Shaping a nanobody interface with a Bacillota carrier domain

The target was a carrier domain-containing protein from Bacillota, possibly one domain of a longer chain: MQDLLQELESHIRTRYEIEEDDDDFTVDVHLFDYGYIDSIGATALIAHIEKTYGIAVTNQDLMLYPMNTVREIATFIHTKKGA

The starting binder was a nanobody of 126 residues: EVQLLESGGGLVQPGGSLRLSCAASGFSISRYTMSWVRQAPGKGPEWVSGIYGRGSKTYYADSVQGRFTISRDNSKNTLYLQMNSLRAEDTAVYYCARVEFTLAGLVLGLPPKISRGQGTLVTVSS

The predicted pose of the binder on its target:
């Protein structure tokens, strides 16, 4: 879990150009309400998750599991891989 | 408890100005996309303007571009709409809204969740 949080945090920081000194970016910040990631970025994030972690993110998964923070995304991935 | 309280509406002549305020409680406006929505008598709601949490980027409907300015004061947890060069067609109840996006909604094309107050009436009459 801790390694997964670090991997996702690092990827999102790099991909969406979030500065290392951006104190607002944490594993618990709401990525979409706050505006770090837009709709195009959201689609790209799902593609990254599916490719990197070898899991499917279905429409049903999107409706059932919150995935709006780094921690929530990591929890989802962990659940899918550890089930 | 999340609350939004709009104020500053009233009667104004065409060409005049008003500044609307929205006092927020129960959450920080700096963490959300905030917006103004209006509803004219007998019409459906119309989106007016929005401001992102990150970087304070602003957006406006074409009908108000250049006349209205959205802003916020994070220290007072208050959203503002400066309305200049008012026209009769700007007559409406104006609502302050908190807009909530989700990964699911953005990917699936679902409308965002909107929380709004009771509104403040703006009447522009010649």
């Amino acid at each position: 879990m801790q390694d997964l949080l670090q991997e996702l945090e690092s990827h999102i920081r790099t991909r969406y150009e979030i500065e290392e000194d951006d104190d607002d970016f944490t594993v618990d910040v709401h990525l979409f309400d706050y505006g770090y990631i837009d709709s195009i970025g959201a689609t790209a994030l799902i593609a990254h998750i599916e490719k990197t972690y070898g899991i499917a993110v279905t429409n049903q998964d999107l409706m059932l599991y919150p995935m709006n923070t780094v921690r929530e995304i990591a929890t989802f991935i962990h659940t899918k891989k550890g089930a | 408890e999340v609350q939004l309280l709009e104020s500053g509406g009233g009667l104004v002549q065409p060409g005049g100005s008003l500044r609307l305020s929205c006092a927020a409680s129960g959450f920080s406006i700096s963490r959300y996309t905030m917006s103004w929505v209006r509803q004219a008598p007998g019409k459906g709601p119309e989106w007016v303007s929005g401001i992102y949490g990150r970087g304070s980027k602003t957006y406006y409907a074409d009908s108000v571009q250049g006349r209205f300015t959205i802003s916020r004061d994070n220290s007072k947890n208050t959203l503002y709409l400066q309305m200049n060069s008012l026209r009769a067609e700007d007559t409406a109840v104006y609502y302050c809204a908190r807009v909530e996006f989700t990964l699911a909604g953005l990917v699936l094309g679902l409308p965002p969740k909107i929380s709004r107050g009771q509104g403040t009436l703006v009447t522009v009459s010649s």

The site combined a target loop, bearing H30, F32, D33 and Y34, with a largely nonpolar surface formed by helical residues A42, I46, L62 and M63 and nearby M67. The binder's CDR1 and CDR2 lay against the loop, while CDR3 reached from it across the helices. Residues are numbered sequentially along each chain, without an antibody numbering scheme. Each round mutated the parent, meaning the best design so far. All structures and effects on binding were computed rather than measured.

In round 1, S30M/R54L/L103F/L110I was predicted to weaken binding. The parent's L103 sat among target F32, A42, I46, L62 and M67, and its R54 lay along target Y34 to Y36. The mutant could not be placed reliably. A rigid ring at 103 may have crowded its neighbours, but the other mutations could equally have been responsible.

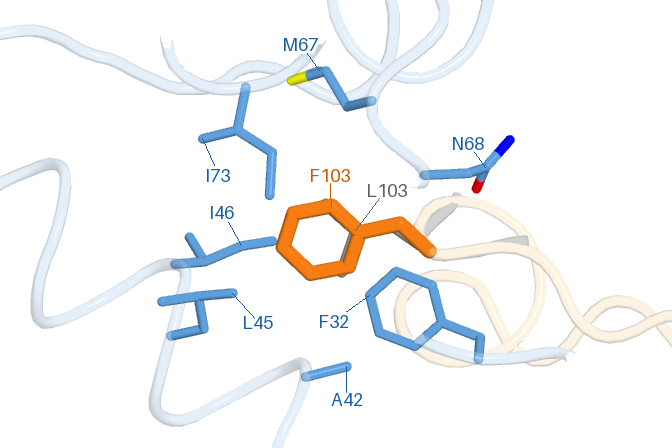
L103F, with the old side chain gray, the new one orange, and target residues including F32, I46 and M67 blue. Only one of the repeated predictions is pictured each time, with dashes for its possible hydrogen bonds; the text goes by what most predictions agree on, which may be fewer bonds.

Round 2 introduced S30F/R31K/L108I, which was expected to reduce affinity. Binder R31 had formed a salt bridge with target D24, and binder L108 had rested on target N59, L62 and M63. Lysine keeps the charge and isoleucine the nonpolar character, but both alter shape, and phenylalanine adds bulk at the rim. No dependable complex emerged to separate these effects.

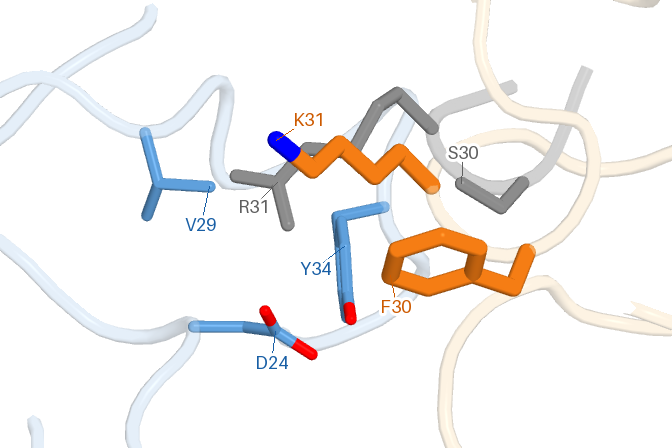
R31K and S30F beside target D24, V29 and Y34.

Weaker binding was predicted for R31K/T33Y/G53W/V107L in round 3. Large aromatics replaced small binder residues beside target D33 and Y34, while binder V107, which touched target A42 and L62, was lengthened. Crowding is plausible, although the new arrangement remained uncertain.

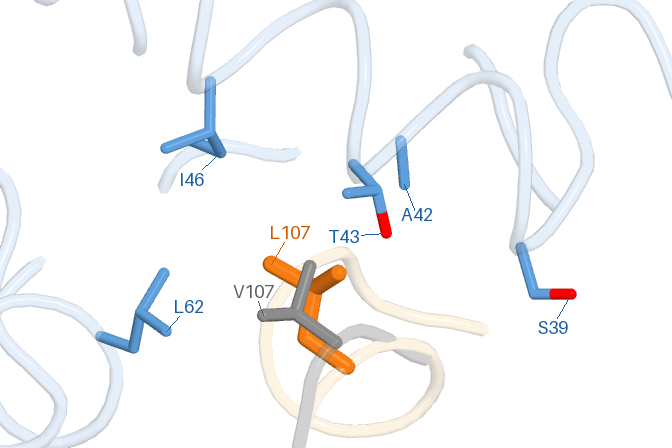
V107L with target A42, I46 and L62.

The single mutation L103T, in round 4, was expected to reduce affinity. Threonine is shorter and more polar than leucine, so it probably filled the hydrophobic pocket between target F32, I46 and M67 less well. That inference rests on the parent's contacts, since the mutant gave no trustworthy structure.

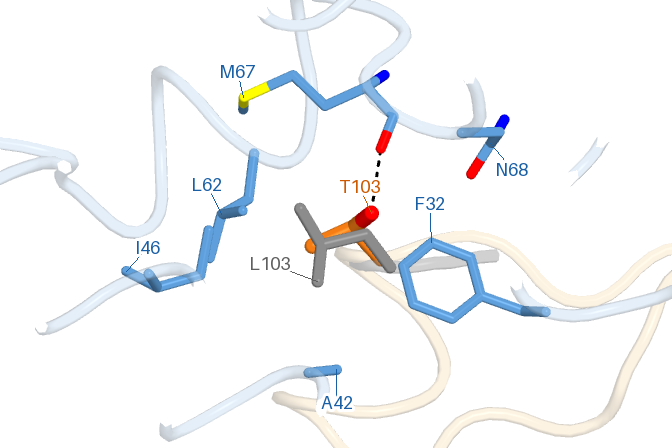
L103T among target F32, A42, I46 and M67.

Round 5 tested A104I, and binding was predicted to weaken. This CDR3 alanine had lain against target L62. A larger, branched side chain may not have fitted there, though its position could not be established.

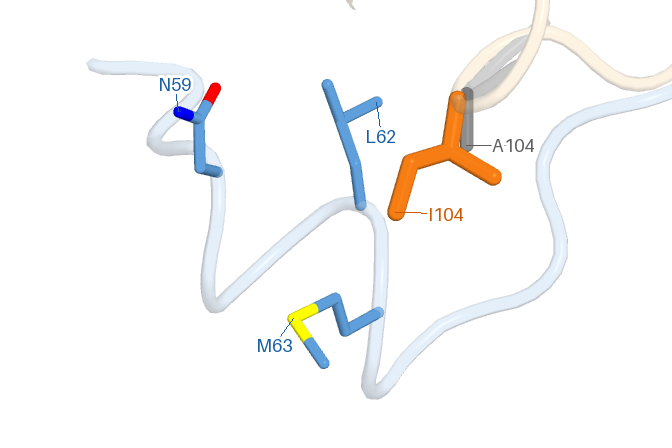
A104I near target N59, L62 and M63.

In round 6, F101W was expected to lower affinity. Binder F101 had leaned on target F32 and made backbone hydrogen bonds to target H30 and D33. The mutant's contacts were unresolved, but the larger indole might have disturbed this close approach.

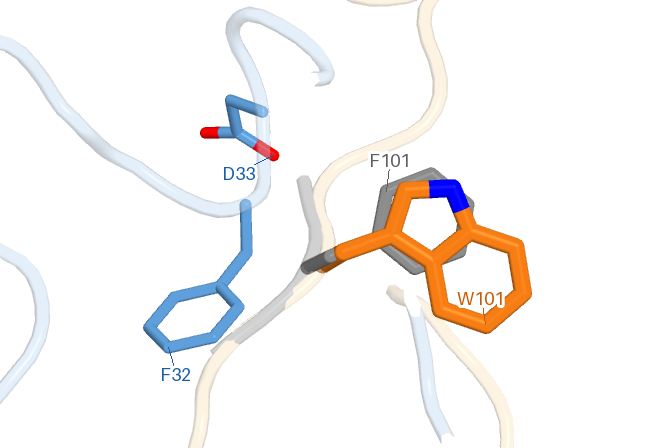
F101W beside target F32 and D33.

Y32H, in round 7, was predicted to weaken binding. The CDR1 tyrosine had rested against target D33, and a smaller imidazole may have covered that surface less well. No reliable model of the complex was obtained, and the starting design remained the parent.

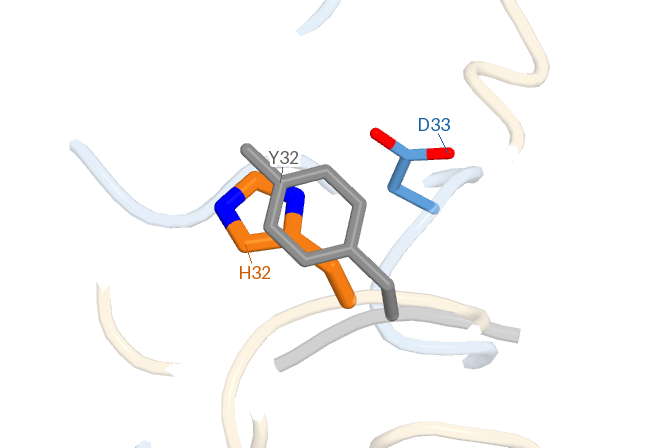
Y32H next to target D33.

Round 8 combined Y52R/K57R/L103M and was predicted to strengthen binding greatly. Binder M103 kept leucine's contacts with target F32, A42, I46 and M67 and its backbone hydrogen bond to target N68, while exchanging target L62 for L45. A flexible, unbranched methionine may follow the pocket more closely. In CDR2, R52 reached target G35, whereas the tyrosine had made no lasting contact; position 57 made none before or after. Binder T102 lost its contact with target N68. The gain could not be assigned to one mutation, and all three were carried forward.

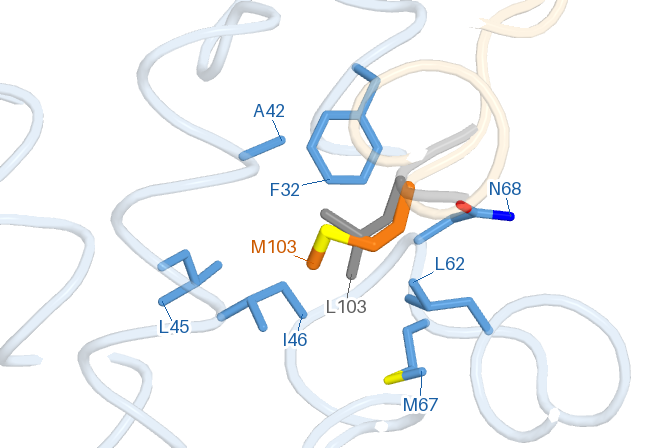
L103M among target F32, L45, I46, L62 and M67.

In round 9, L106F was expected to enhance affinity. The phenylalanine retained contacts with target F32, S39 and A42 and added target D38, while binder T102 again met target N68. The broad ring probably covered more of the surface where the target loop enters a helix. This mutation, tested alone, joined the parent.

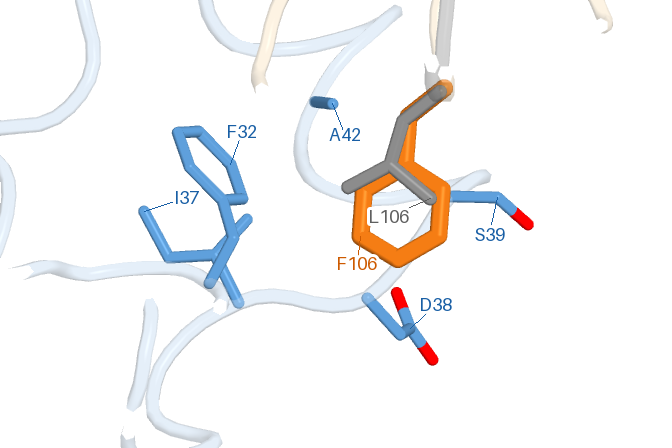
L106F with target F32, D38, S39 and A42.

Much weaker binding was predicted for G53W/E100M/F101E in round 10. Glutamate at binder position 101 removed a ring from target F32 and introduced negative charge near target D33, while tryptophan added bulk near target Y34. Either could have been costly, but no convincing bound arrangement was found.

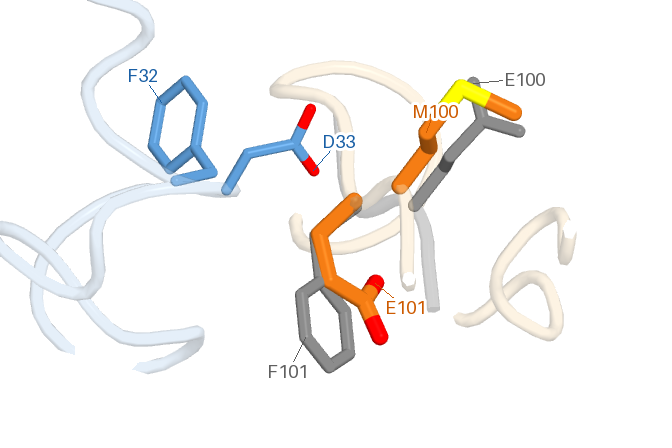
F101E and E100M beside target F32 and D33.

Round 11 brought S30M/R31Y/F101T, which was expected to reduce affinity sharply. The binder gave up both the charge that paired with target D24 and the ring that lay on target F32. These are plausible causes, although the mutant's own contacts could not be determined.

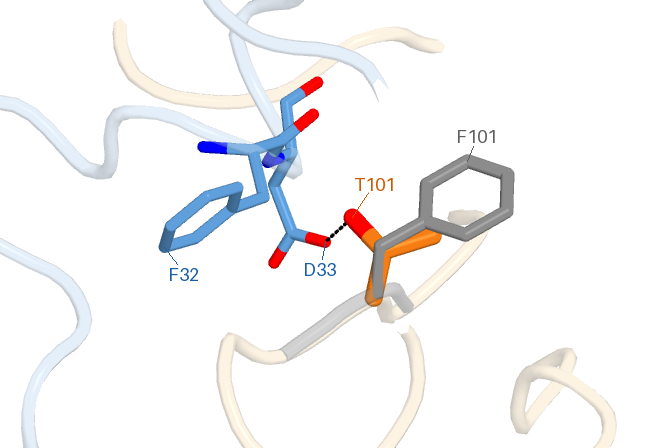
F101T near target F32 and D33.

In round 12, R54T/E100R/L110I was predicted to weaken binding markedly. Binder T54 kept the contacts with target Y34 to Y36 but lacked the hydrogen bond that this parent's R54 made to the backbone of target E17. Yet binder R100 gained a salt bridge with target D33, new hydrogen bonds formed along the target loop, and position 110 still only grazed target M63. The contacts therefore did not explain so large a decline.

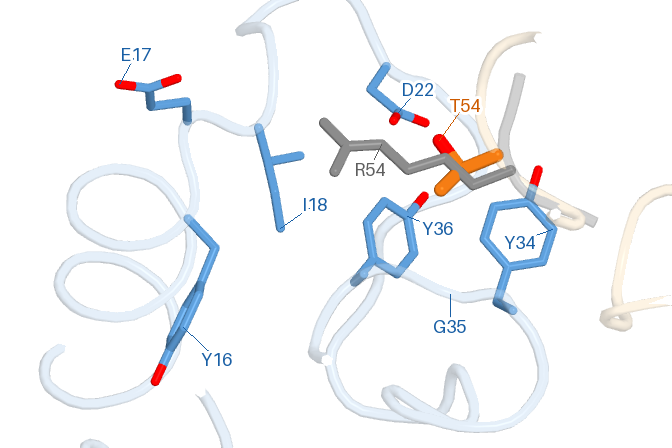
R54T with target E17, Y34, G35 and Y36.

A large loss of affinity was expected from R31S/M103L/F106L in round 13. Both CDR3 positions reverted to leucine, and serine could not replace the salt bridge to target D24. The binder's placement became uncertain. The result was consistent with a preference for M103 and F106, but the accompanying CDR1 mutation prevented a clean test.

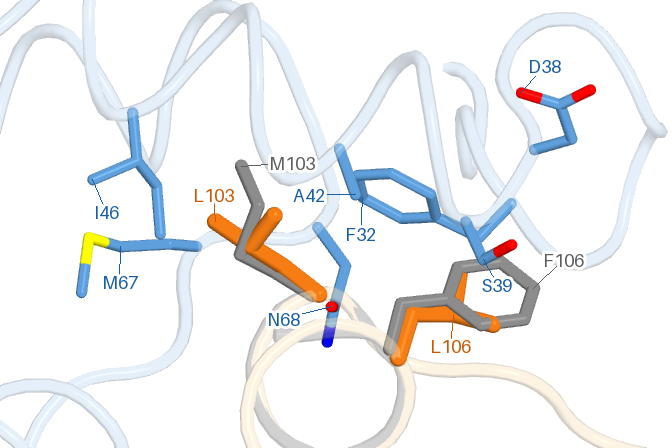
M103L and F106L with target F32, D38, A42 and M67.

Round 14 introduced S28T/G53A/F101Y/T102S, which was predicted to strengthen binding. Binder A53 settled against target Y34, which glycine had scarcely reached. Binder Y101 preserved the packing on target F32 and the backbone hydrogen bonds to target H30 and D33. Binder S102 only brushed target H30, F32 and N68, and binder T28 made no stable contact. Elsewhere, binder T33 lost its backbone hydrogen bond with target D33, and binder R54 its contact with target G35. The added methyl at 53 may have helped, but no mutation was isolated, and all four passed into the parent.

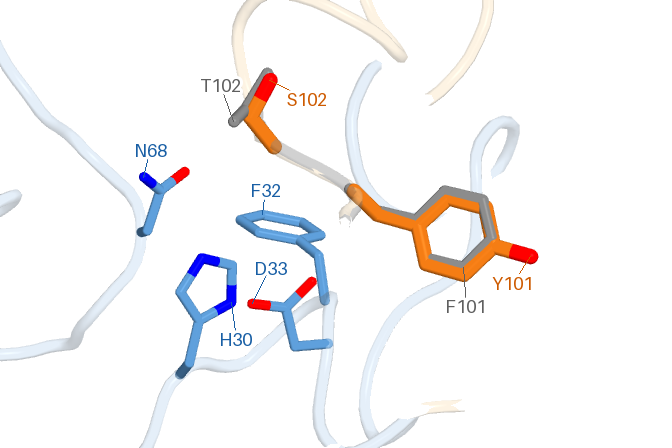
F101Y and T102S beside target H30, F32, D33 and N68.

In round 15, R54K/Y101H/F106R was expected to reduce affinity greatly. Binder H101 still touched target F32 but lost the backbone hydrogen bond to target H30, and binder M103 shifted from target L45 to I73. Binder K54 kept its predecessor's contacts and added target G35. Binder R106 met the same residues as phenylalanine, with no salt bridge to target D38, suggesting that charge was a poor substitute for the ring.

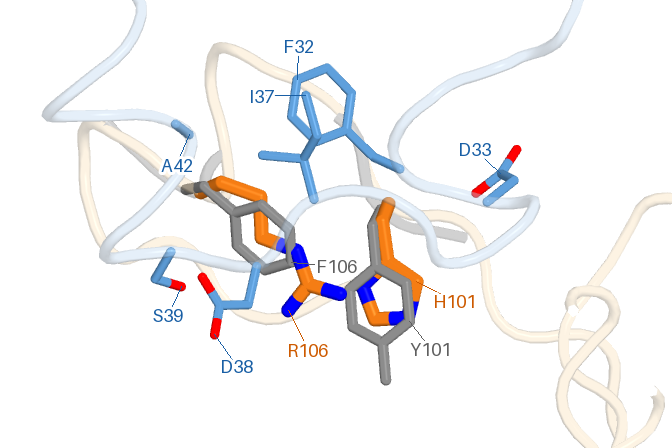
F106R and Y101H with target F32, D33, D38 and S39.

Binding was predicted to weaken substantially with R31L/Y32K/T33R/V99S in round 16. The parent's R31 and Y32 lay against target Y34 and D33, respectively, while its T33 and V99 only skimmed that aspartate. Positive charges near an acidic residue might seem suitable, but this rewritten CDR1 yielded no credible complex, perhaps because its packing was disrupted.

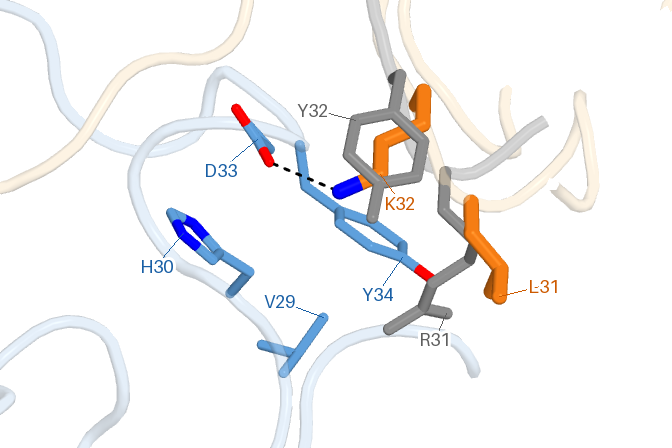
R31L and Y32K near target H30, D33 and Y34.

Round 17 tested Y101E/S102D/L108I, which was expected to reduce affinity. Binder E101 remained against target F32 but lost the backbone hydrogen bond to target H30. Contacts at binder positions 102 and 108 were unchanged, and binder M103 additionally reached target I73. The lost ring, or repulsion between the new carboxylates and target D33, may account for the result, and the parent was retained.

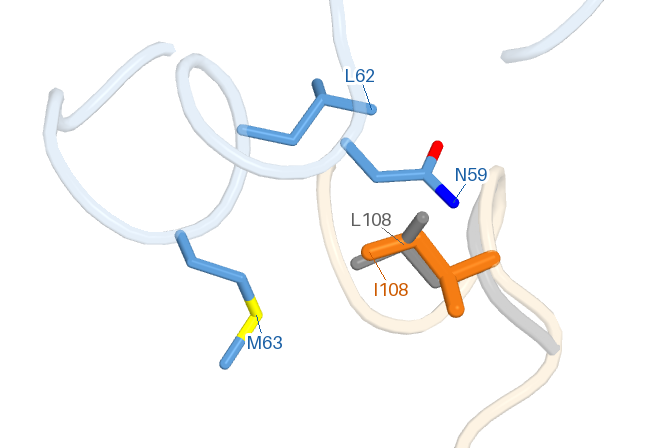
L108I beside target N59, L62 and M63.

The best design was that of round 14, carrying S28T/Y52R/G53A/K57R/F101Y/T102S/L103M/L106F, and it was predicted to bind far more strongly than the starting nanobody. Its sequence was: EVQLLESGGGLVQPGGSLRLSCAASGFTISRYTMSWVRQAPGKGPEWVSGIRARGSRTYYADSVQGRFTISRDNSKNTLYLQMNSLRAEDTAVYYCARVEYSMAGFVLGLPPKISRGQGTLVTVSS

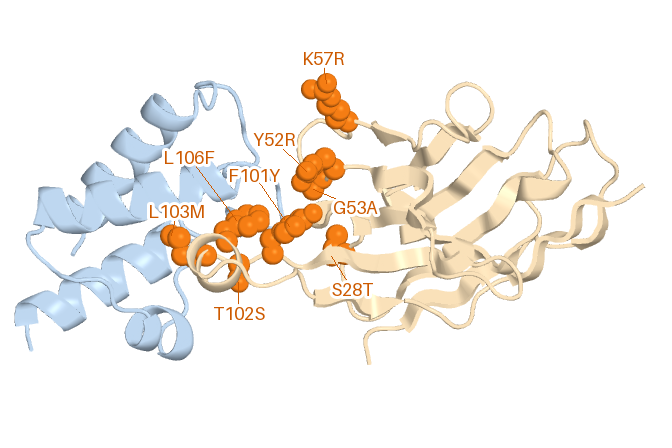
The final complex, with the target pale blue, the binder pale orange and side chains that differ from the start as orange spheres.

Overall, the predictions favored a binder whose CDR3 presented closely fitting nonpolar and aromatic side chains to target F32 and the adjoining helices. At binder position 103 they favored methionine, although it was introduced only alongside Y52R and K57R. Phenylalanine at 106 had the clearest individual support. Position 101 suited phenylalanine or tyrosine, with backbone hydrogen bonds to target H30 and D33; every design with another residue there fared worse. A small alanine at 104, together with V107 and L108, completed the binder's cover over target L62. Along the target loop, the favored binder kept R31, Y32 and R54, with a small A53 against target Y34.

The predictions argued against threonine at 103, isoleucine at 104, tryptophan at 101 and histidine at 32, each tested alone in the binder. Less directly, they discouraged acidic residues at 101 and 102, arginine at 106 and bulky residues at 33 and 53. Designs that added positive charge near target D33 or D38 also fared worse, even when a salt bridge formed, which suggests that this site rewarded fit more than added charge pairing.